Scientist: How does a nanobody grip a surface where greasy side chains lie among charged groups and exposed backbone? It has to cover the first without stranding the polar atoms. Our site is on a desulfoferrodoxin ferrous iron-binding domain-containing protein from Gammaproteobacteria.

The target sequence is: MDRRKFFAVSLAGAAGSLLVAKPVLAGSGNALKTSLAGGIYYTKENPGRWAAKAGGHAPLVESQKGMVMVTTPHEMNEYEHYIIKHTLLDANMNVLGETLFDPMKDKAAVSQYEIKDYRGVAYALSMCNLHDCWVTEFTV

The starting nanobody is: QLQLVESGGGLVQAGGSLRLSCTASGSVFYNGWFRQGPGKEREFVAVIIVGVGFTYYVDSVKGRFTISRDNAKNTLYLQMNSLKSEDTAVYYCAAIILGDYSQRYWGKGTRVTVSS

A model of the two together, with the target as the first chain:
Amino acid sequence: MDRRKFFAVSLAGAAGSLLVAKPVLAGSGNALKTSLAGGIYYTKENPGRWAAKAGGHAPLVESQKGMVMVTTPHEMNEYEHYIIKHTLLDANMNVLGETLFDPMKDKAAVSQYEIKDYRGVAYALSMCNLHDCWVTEFTV
Amino acid sequence: QLQLVESGGGLVQAGGSLRLSCTASGSVFYNGWFRQGPGKEREFVAVIIVGVGFTYYVDSVKGRFTISRDNAKNTLYLQMNSLKSEDTAVYYCAAIILGDYSQRYWGKGTRVTVSS
Repeated sequence: MDRRKFFAVSLAGAAGSLLVAKPVLAGSGNALKTSLAGGIYYTKENPGRWAAKAGGHAPLVESQKGMVMVTTPHEMNEYEHYIIKHTLLDANMNVLGETLFDPMKDKAAVSQYEIKDYRGVAYALSMCNLHDCWVTEFTV
Repeated sequence: QLQLVESGGGLVQAGGSLRLSCTASGSVFYNGWFRQGPGKEREFVAVIIVGVGFTYYVDSVKGRFTISRDNAKNTLYLQMNSLKSEDTAVYYCAAIILGDYSQRYWGKGTRVTVSS
């Protein structure tokens, strides 16, 4: 039984107990959790700590034949609380388009794009100044 | 909870006009029209964003259809001109309340039939 060995190795290698933060982990064990939805970015399906905020933050997309409209049904309360921008990404994470909002002029978070040379899976990002970045997947 | 009541559908000859109306029972942010033709999936037609007046149309109706609102009456309109047989569909009013996009509200629909 090498319990001491466990402790020694832990303390020597890590400055340790930082792995205390793994209590978690466990969950998942050691498996790399490559899905970051609900932790780094948020979706309607995985709203994480923002579960009460999904209705005002996940962007809505209307897409037909390369014409795309993105809407976040969120207030634009001057610089106190607003949607900073919309960004569209293709399946390889290249930017298809982006709109920066000025909440003193833009009283609704709505943007429009003409996507000429891409068809396939895409992502609409909506970033709130207080409630992180929200993502909706759609097809162009 | 939010109720949407459409009216104004009917039978019209090609080249004719109709005006659809939709009255909402409460405040809305996104207010628009979808339609479902025979044997087809429901498709977007037009929307207005309340407060800022932003409008957006599917290409097939641009120049022929006009979306508008009477905000005092909380009523959405769709003026449909130069109607074609492919415009035959059930037209549905749709709305989203500010801060609650997770529930898109729908009316019962109003039928538009365009005859040759």

Colleague: Every structure and binding effect we discuss is computed, not measured. Numbering runs sequentially along each chain, with no antibody scheme. The target offers L60, M69, P73 and V110 as nonpolar surface, with E62, Q64, T71 and Q112 among them.

Scientist: What does the binder edit Y56W do?

Colleague: Predicted affinity rises sharply, and this becomes the working design. The tyrosine hydrogen-bonds to the backbone of target M67 and touches M69 and Q112. Tryptophan gives up that bond, but spreads across target E62, Q64, M67, V68 and M69 and hydrogen-bonds to Q112. Its broader ring probably covers these strands more fully.

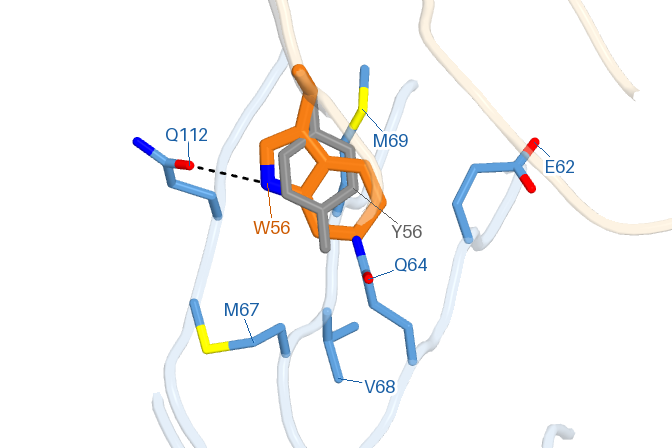
Y56W is shown with target E62, Q64, M67, V68, M69 and Q112, the old side chain in gray, the new in orange and the target residues in blue. Throughout, dashed lines are the polar contacts of just the one model drawn; the text counts only contacts that most of the models share.

Scientist: And Y30R on top of that?

Colleague: It is predicted to bind far worse, so Y30 stays. The tyrosine lies against target L60 and hydrogen-bonds to E62. Arginine forms a salt bridge with E62 and reaches M69 and T71, but leaves L60, while binder F44, F54 and W56 each lose a contact. The charge pair apparently cannot repay the disturbed packing.

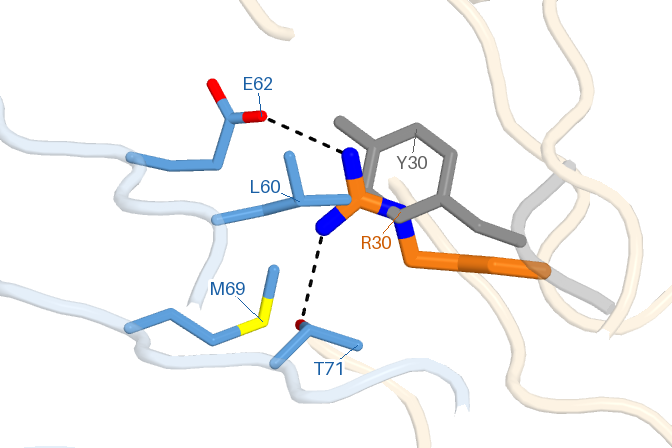
Y30R is shown with target L60, E62, M69 and T71.

Scientist: How does F54L/I96G/R104Y fare?

Colleague: Predicted affinity is much lower, and the edits are dropped. In the working design, binder F54 covers target M69, V110 and Q112, binder I96 meets target L60 and P73, and binder R104 pairs with target E62. The variant cannot be placed reliably. Less nonpolar bulk and a missing charge are plausible causes, but no edit can be singled out.

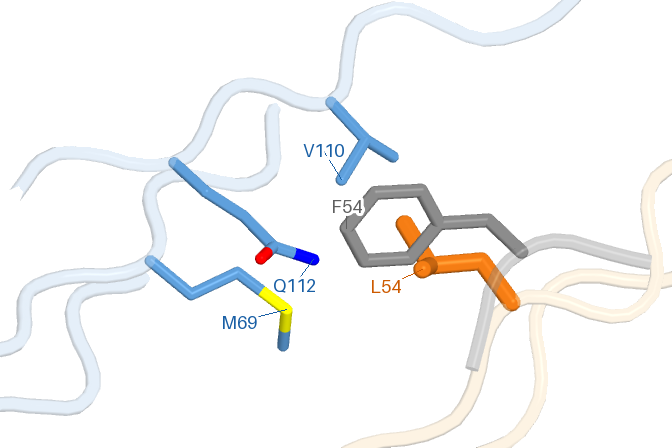
F54L is shown with target M69, V110 and Q112.

Scientist: What about V47W/W56Y/L98T?

Colleague: The predicted effect is strongly negative, so none is kept. The set enlarges binder V47, which touches target M69, reverses the earlier tryptophan edit, and shortens binder L98, which rests against target P73 and H74. The resulting arrangement is too uncertain to describe, and the blame cannot be divided.

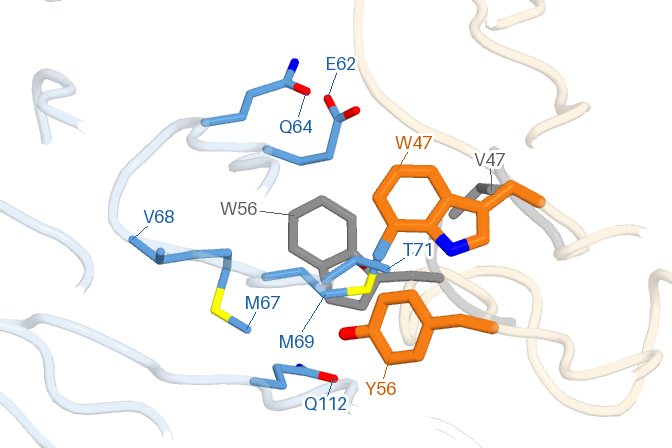
W56Y and V47W are shown with target E62, Q64, M67, V68, M69, T71 and Q112.

Scientist: What happens with V52R?

Colleague: Predicted affinity falls steeply, and valine remains. It sits against the target loop at K107 and A108. Arginine makes a salt bridge to target D106 and hydrogen bonds to the backbone of A108 and V110, yet the bonds from binder W56 to target Q112 and binder S102 to target K44 disappear. Fitting a long, charged chain here may strain the interface elsewhere.

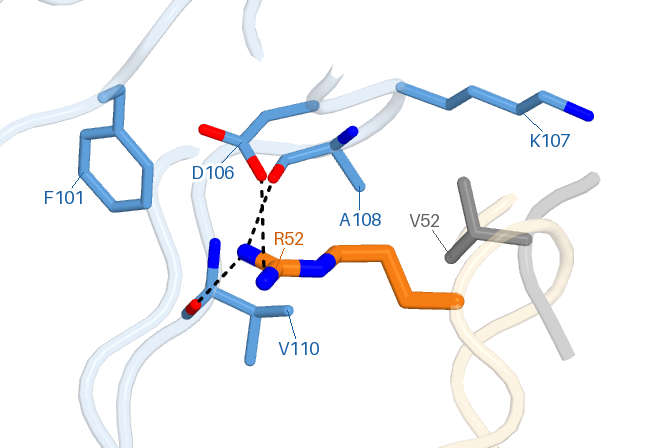
V52R is shown with target F101, D106, K107, A108 and V110.

Scientist: And Y30D?

Colleague: That is expected to hurt badly, and it is set aside. No dependable bound structure emerges. Aspartate removes the ring that meets target L60 and would put a negative charge near target E62, where tyrosine donates a hydrogen bond. Either could contribute.

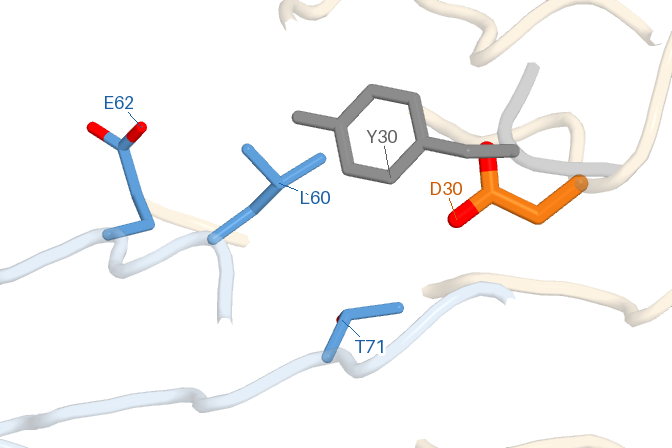
Y30D is shown with target L60, E62 and T71.

Scientist: What does I97L do?

Colleague: It is predicted to bind worse, so I97 stays. Isoleucine only grazes target P73, and leucine finds no lasting partner. However, binder L98 loses target P73 and H74, and binder D100 loses a backbone hydrogen bond with target G55. Isoleucine, branched close to the backbone, may help hold this binder loop in shape.

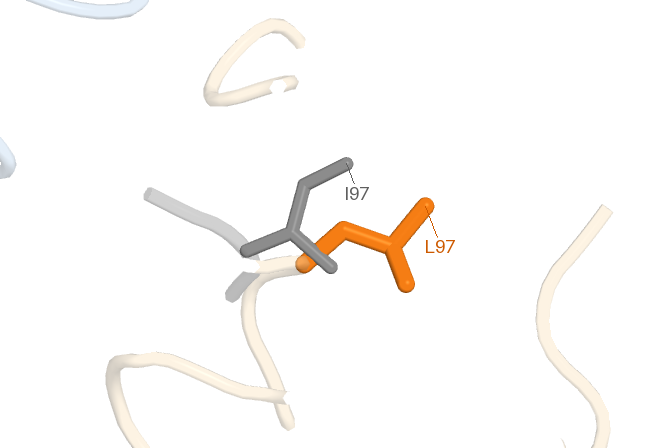
I97L is shown with no target residue near enough to draw.

Scientist: How about Q103E?

Colleague: Predicted affinity is higher, and the edit joins the working design. Glutamine has no persistent contact, whereas glutamate forms a salt bridge with target K44. Nearby backbone bonds also shift: binder G99, D100 and Y101 lose bonds to target G55 or G56, while binder D100 and S102 gain bonds to target G56 and A58, respectively. The gain may reflect the charge pair, the reseated loop or both.

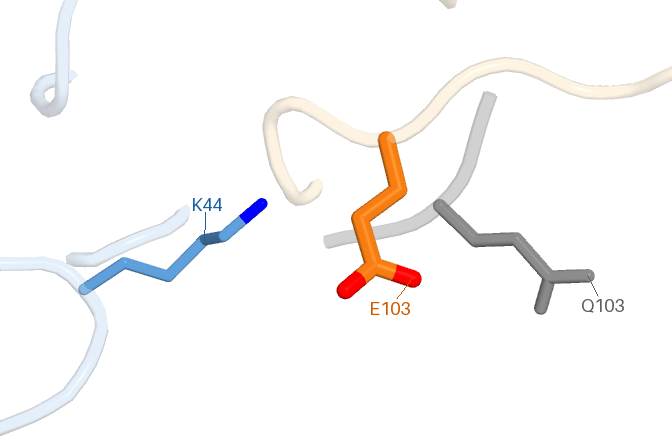
Q103E is shown with target K44.

Scientist: And G53D/D100E/Y101D?

Colleague: The predicted effect is positive, and all three carry forward. Binder D100 holds target G56 through its backbone; the longer E100 still bonds to G56, and also touches K53 and hydrogen-bonds to H57 in that helix. Binder position 53 has no stable contact either way, and D101 gives up the tyrosine's contact with target A54 and G55. The extra reach of E100 may help, but it is not tested alone. Binder E103 also loses its salt bridge, so that pair seems dispensable here.

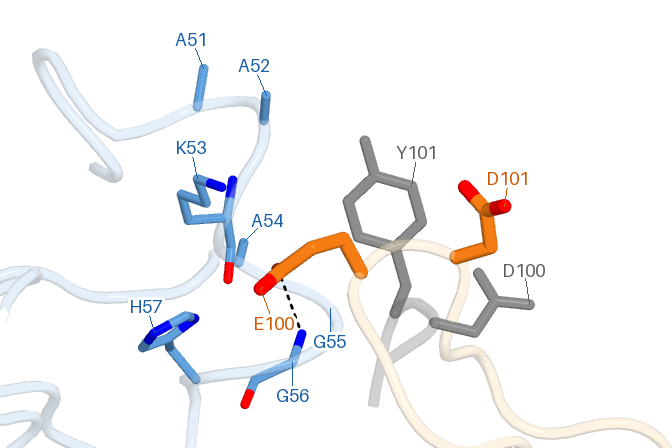
D100E and Y101D are shown with the target stretch from A51 to H57.

Scientist: What comes of Y30F?

Colleague: Predicted affinity falls, and tyrosine is retained. Phenylalanine touches target E62 and M69 but has no hydroxyl to bond to E62. Binder E43 and F44 gain bonds to target Q64, while binder W56 loses its bond to target Q112. The hydroxyl probably matters because it gives the covered carboxylate a partner.

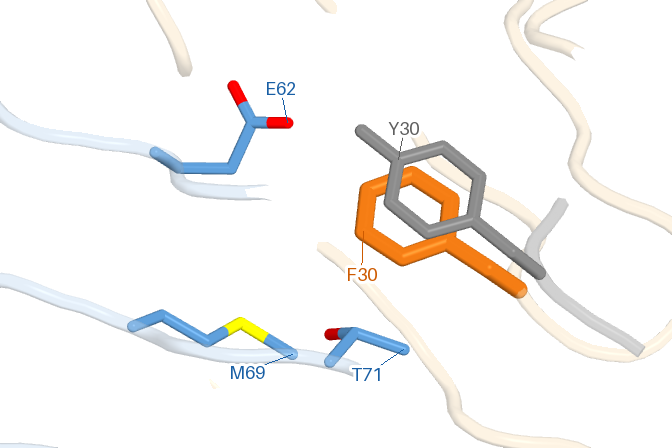
Y30F is shown with target E62, M69 and T71.

Scientist: And V52L?

Colleague: This edit is expected to hurt, so it is left out. Leucine touches the same target residues as valine, K107 and A108, and the contacts do not explain the difference. Taken with arginine, it suggests that a compact side chain suits this position.

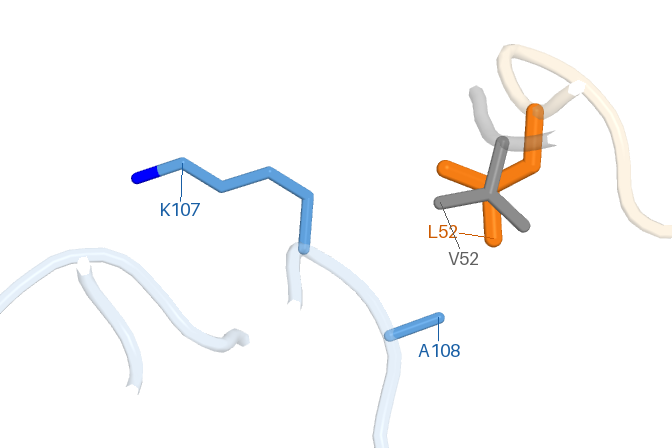
V52L is shown with target K107 and A108.

Scientist: What about Y30R/F54V/I96F?

Colleague: That design is predicted to bind far worse, and the working design stands. Binder R30 again pairs with target E62 and bonds to T71. Binder V54 keeps target V110 but loses M69, and binder F96 keeps target L60 but loses P73. Y30R is unfavorable alone in an earlier design, though the thinner nonpolar coverage may add to the cost.

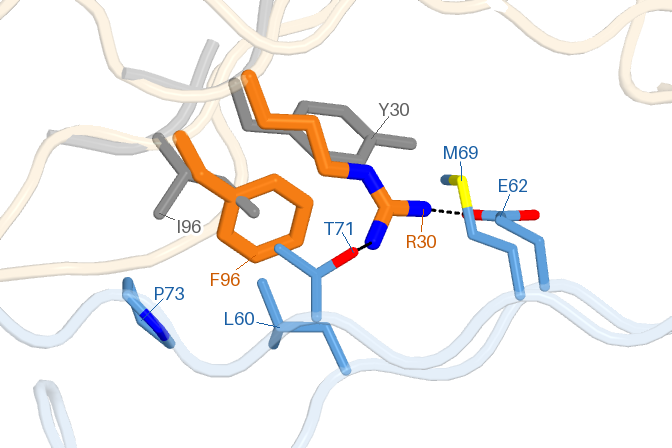
Y30R and I96F are shown with target L60, E62, M69, T71 and P73.

Scientist: How does F29Y do?

Colleague: Predicted affinity rises, and the working design takes it on. Tyrosine preserves the phenylalanine's contacts with target T71, P73 and A108, adding hydrogen bonds to T71 and the backbone of T72. Binder Y30 also regains target L60, and binder I49 reaches target T71. The hydroxyl seems to satisfy polar groups at the ring's edge without sacrificing packing.

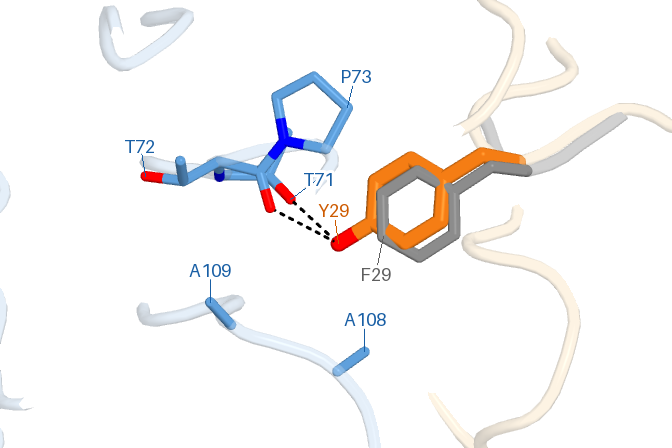
F29Y is shown with target T71, T72, P73, A108 and A109.

Scientist: And Y30K?

Colleague: Predicted affinity is far lower, so Y30 remains. Like arginine, lysine pairs with target E62 and bonds to T71 while abandoning L60. Binder Y29 loses its own bond to T71, and binder F44 and I49 lose target E62 and M69, respectively. Together, the variants suggest that position 30 needs both an uncharged ring and a hydrogen-bond donor.

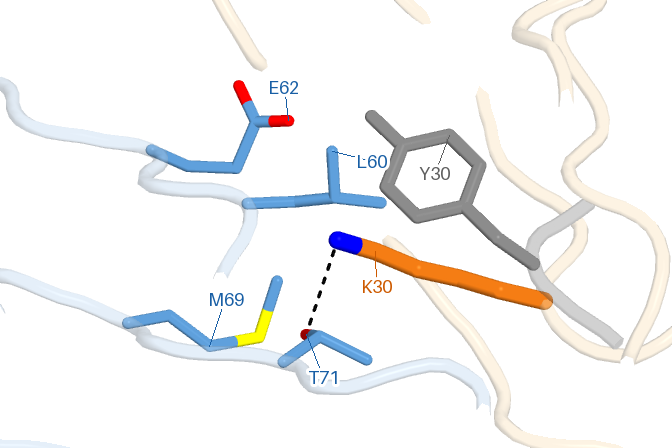
Y30K is shown with target L60, E62, M69 and T71.

Scientist: What does R104E do?

Colleague: The predicted effect is negative, and arginine stays. Its salt bridge to target E62 vanishes, and glutamate instead meets K5 and F6 near the target's amino terminus. Binder Y30 also stops resting against target L60 and E62. Replacing attraction to E62 with a like charge probably outweighs the new contacts.

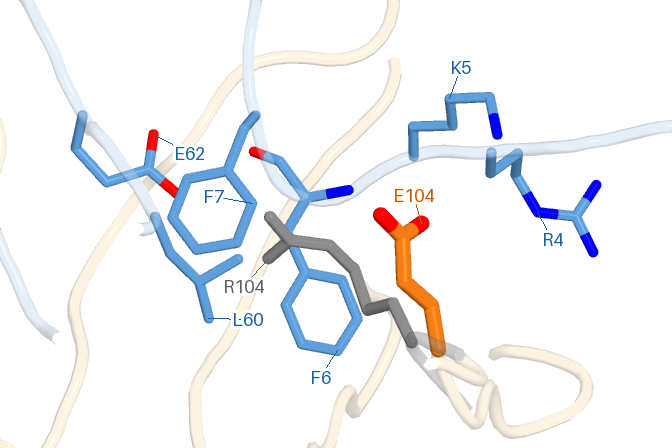
R104E is shown with target R4, K5, F6, F7, L60 and E62.

Scientist: Which design comes out best overall?

Colleague: The one carrying F29Y/G53D/Y56W/D100E/Y101D/Q103E. It is predicted to bind far better than the start, and its interface is modelled with confidence.

Its sequence is: QLQLVESGGGLVQAGGSLRLSCTASGSVYYNGWFRQGPGKEREFVAVIIVGVDFTWYVDSVKGRFTISRDNAKNTLYLQMNSLKSEDTAVYYCAAIILGEDSERYWGKGTRVTVSS

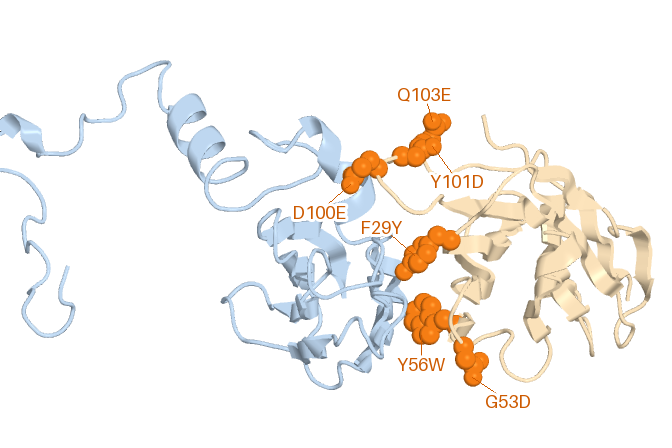
The whole final complex is shown with the target in pale blue, the binder in pale orange and the side chains that differ from the start as orange spheres.

Scientist: So what does this target want from a binder?

Colleague: The predictions favor aromatic rings that also make hydrogen bonds: binder W56 across the target strands and bonded to Q112, Y30 between target L60 and E62, and Y29 at target T71 and T72. They favor a compact valine at binder position 52, isoleucine at 97 and a positive R104 facing target E62. Binder F54, I96 and L98 supply nonpolar cover, although they are changed only in combinations. Glutamate at 103 is favored, as are acidic residues at 53, 100 and 101 as a group, with E100 meeting the target helix.

They argue against a charge or a missing hydroxyl at binder position 30, longer side chains at 52 and charge reversal at 104. At this site, a new salt bridge is not expected to help when it displaces the packing and hydrogen bonds around it.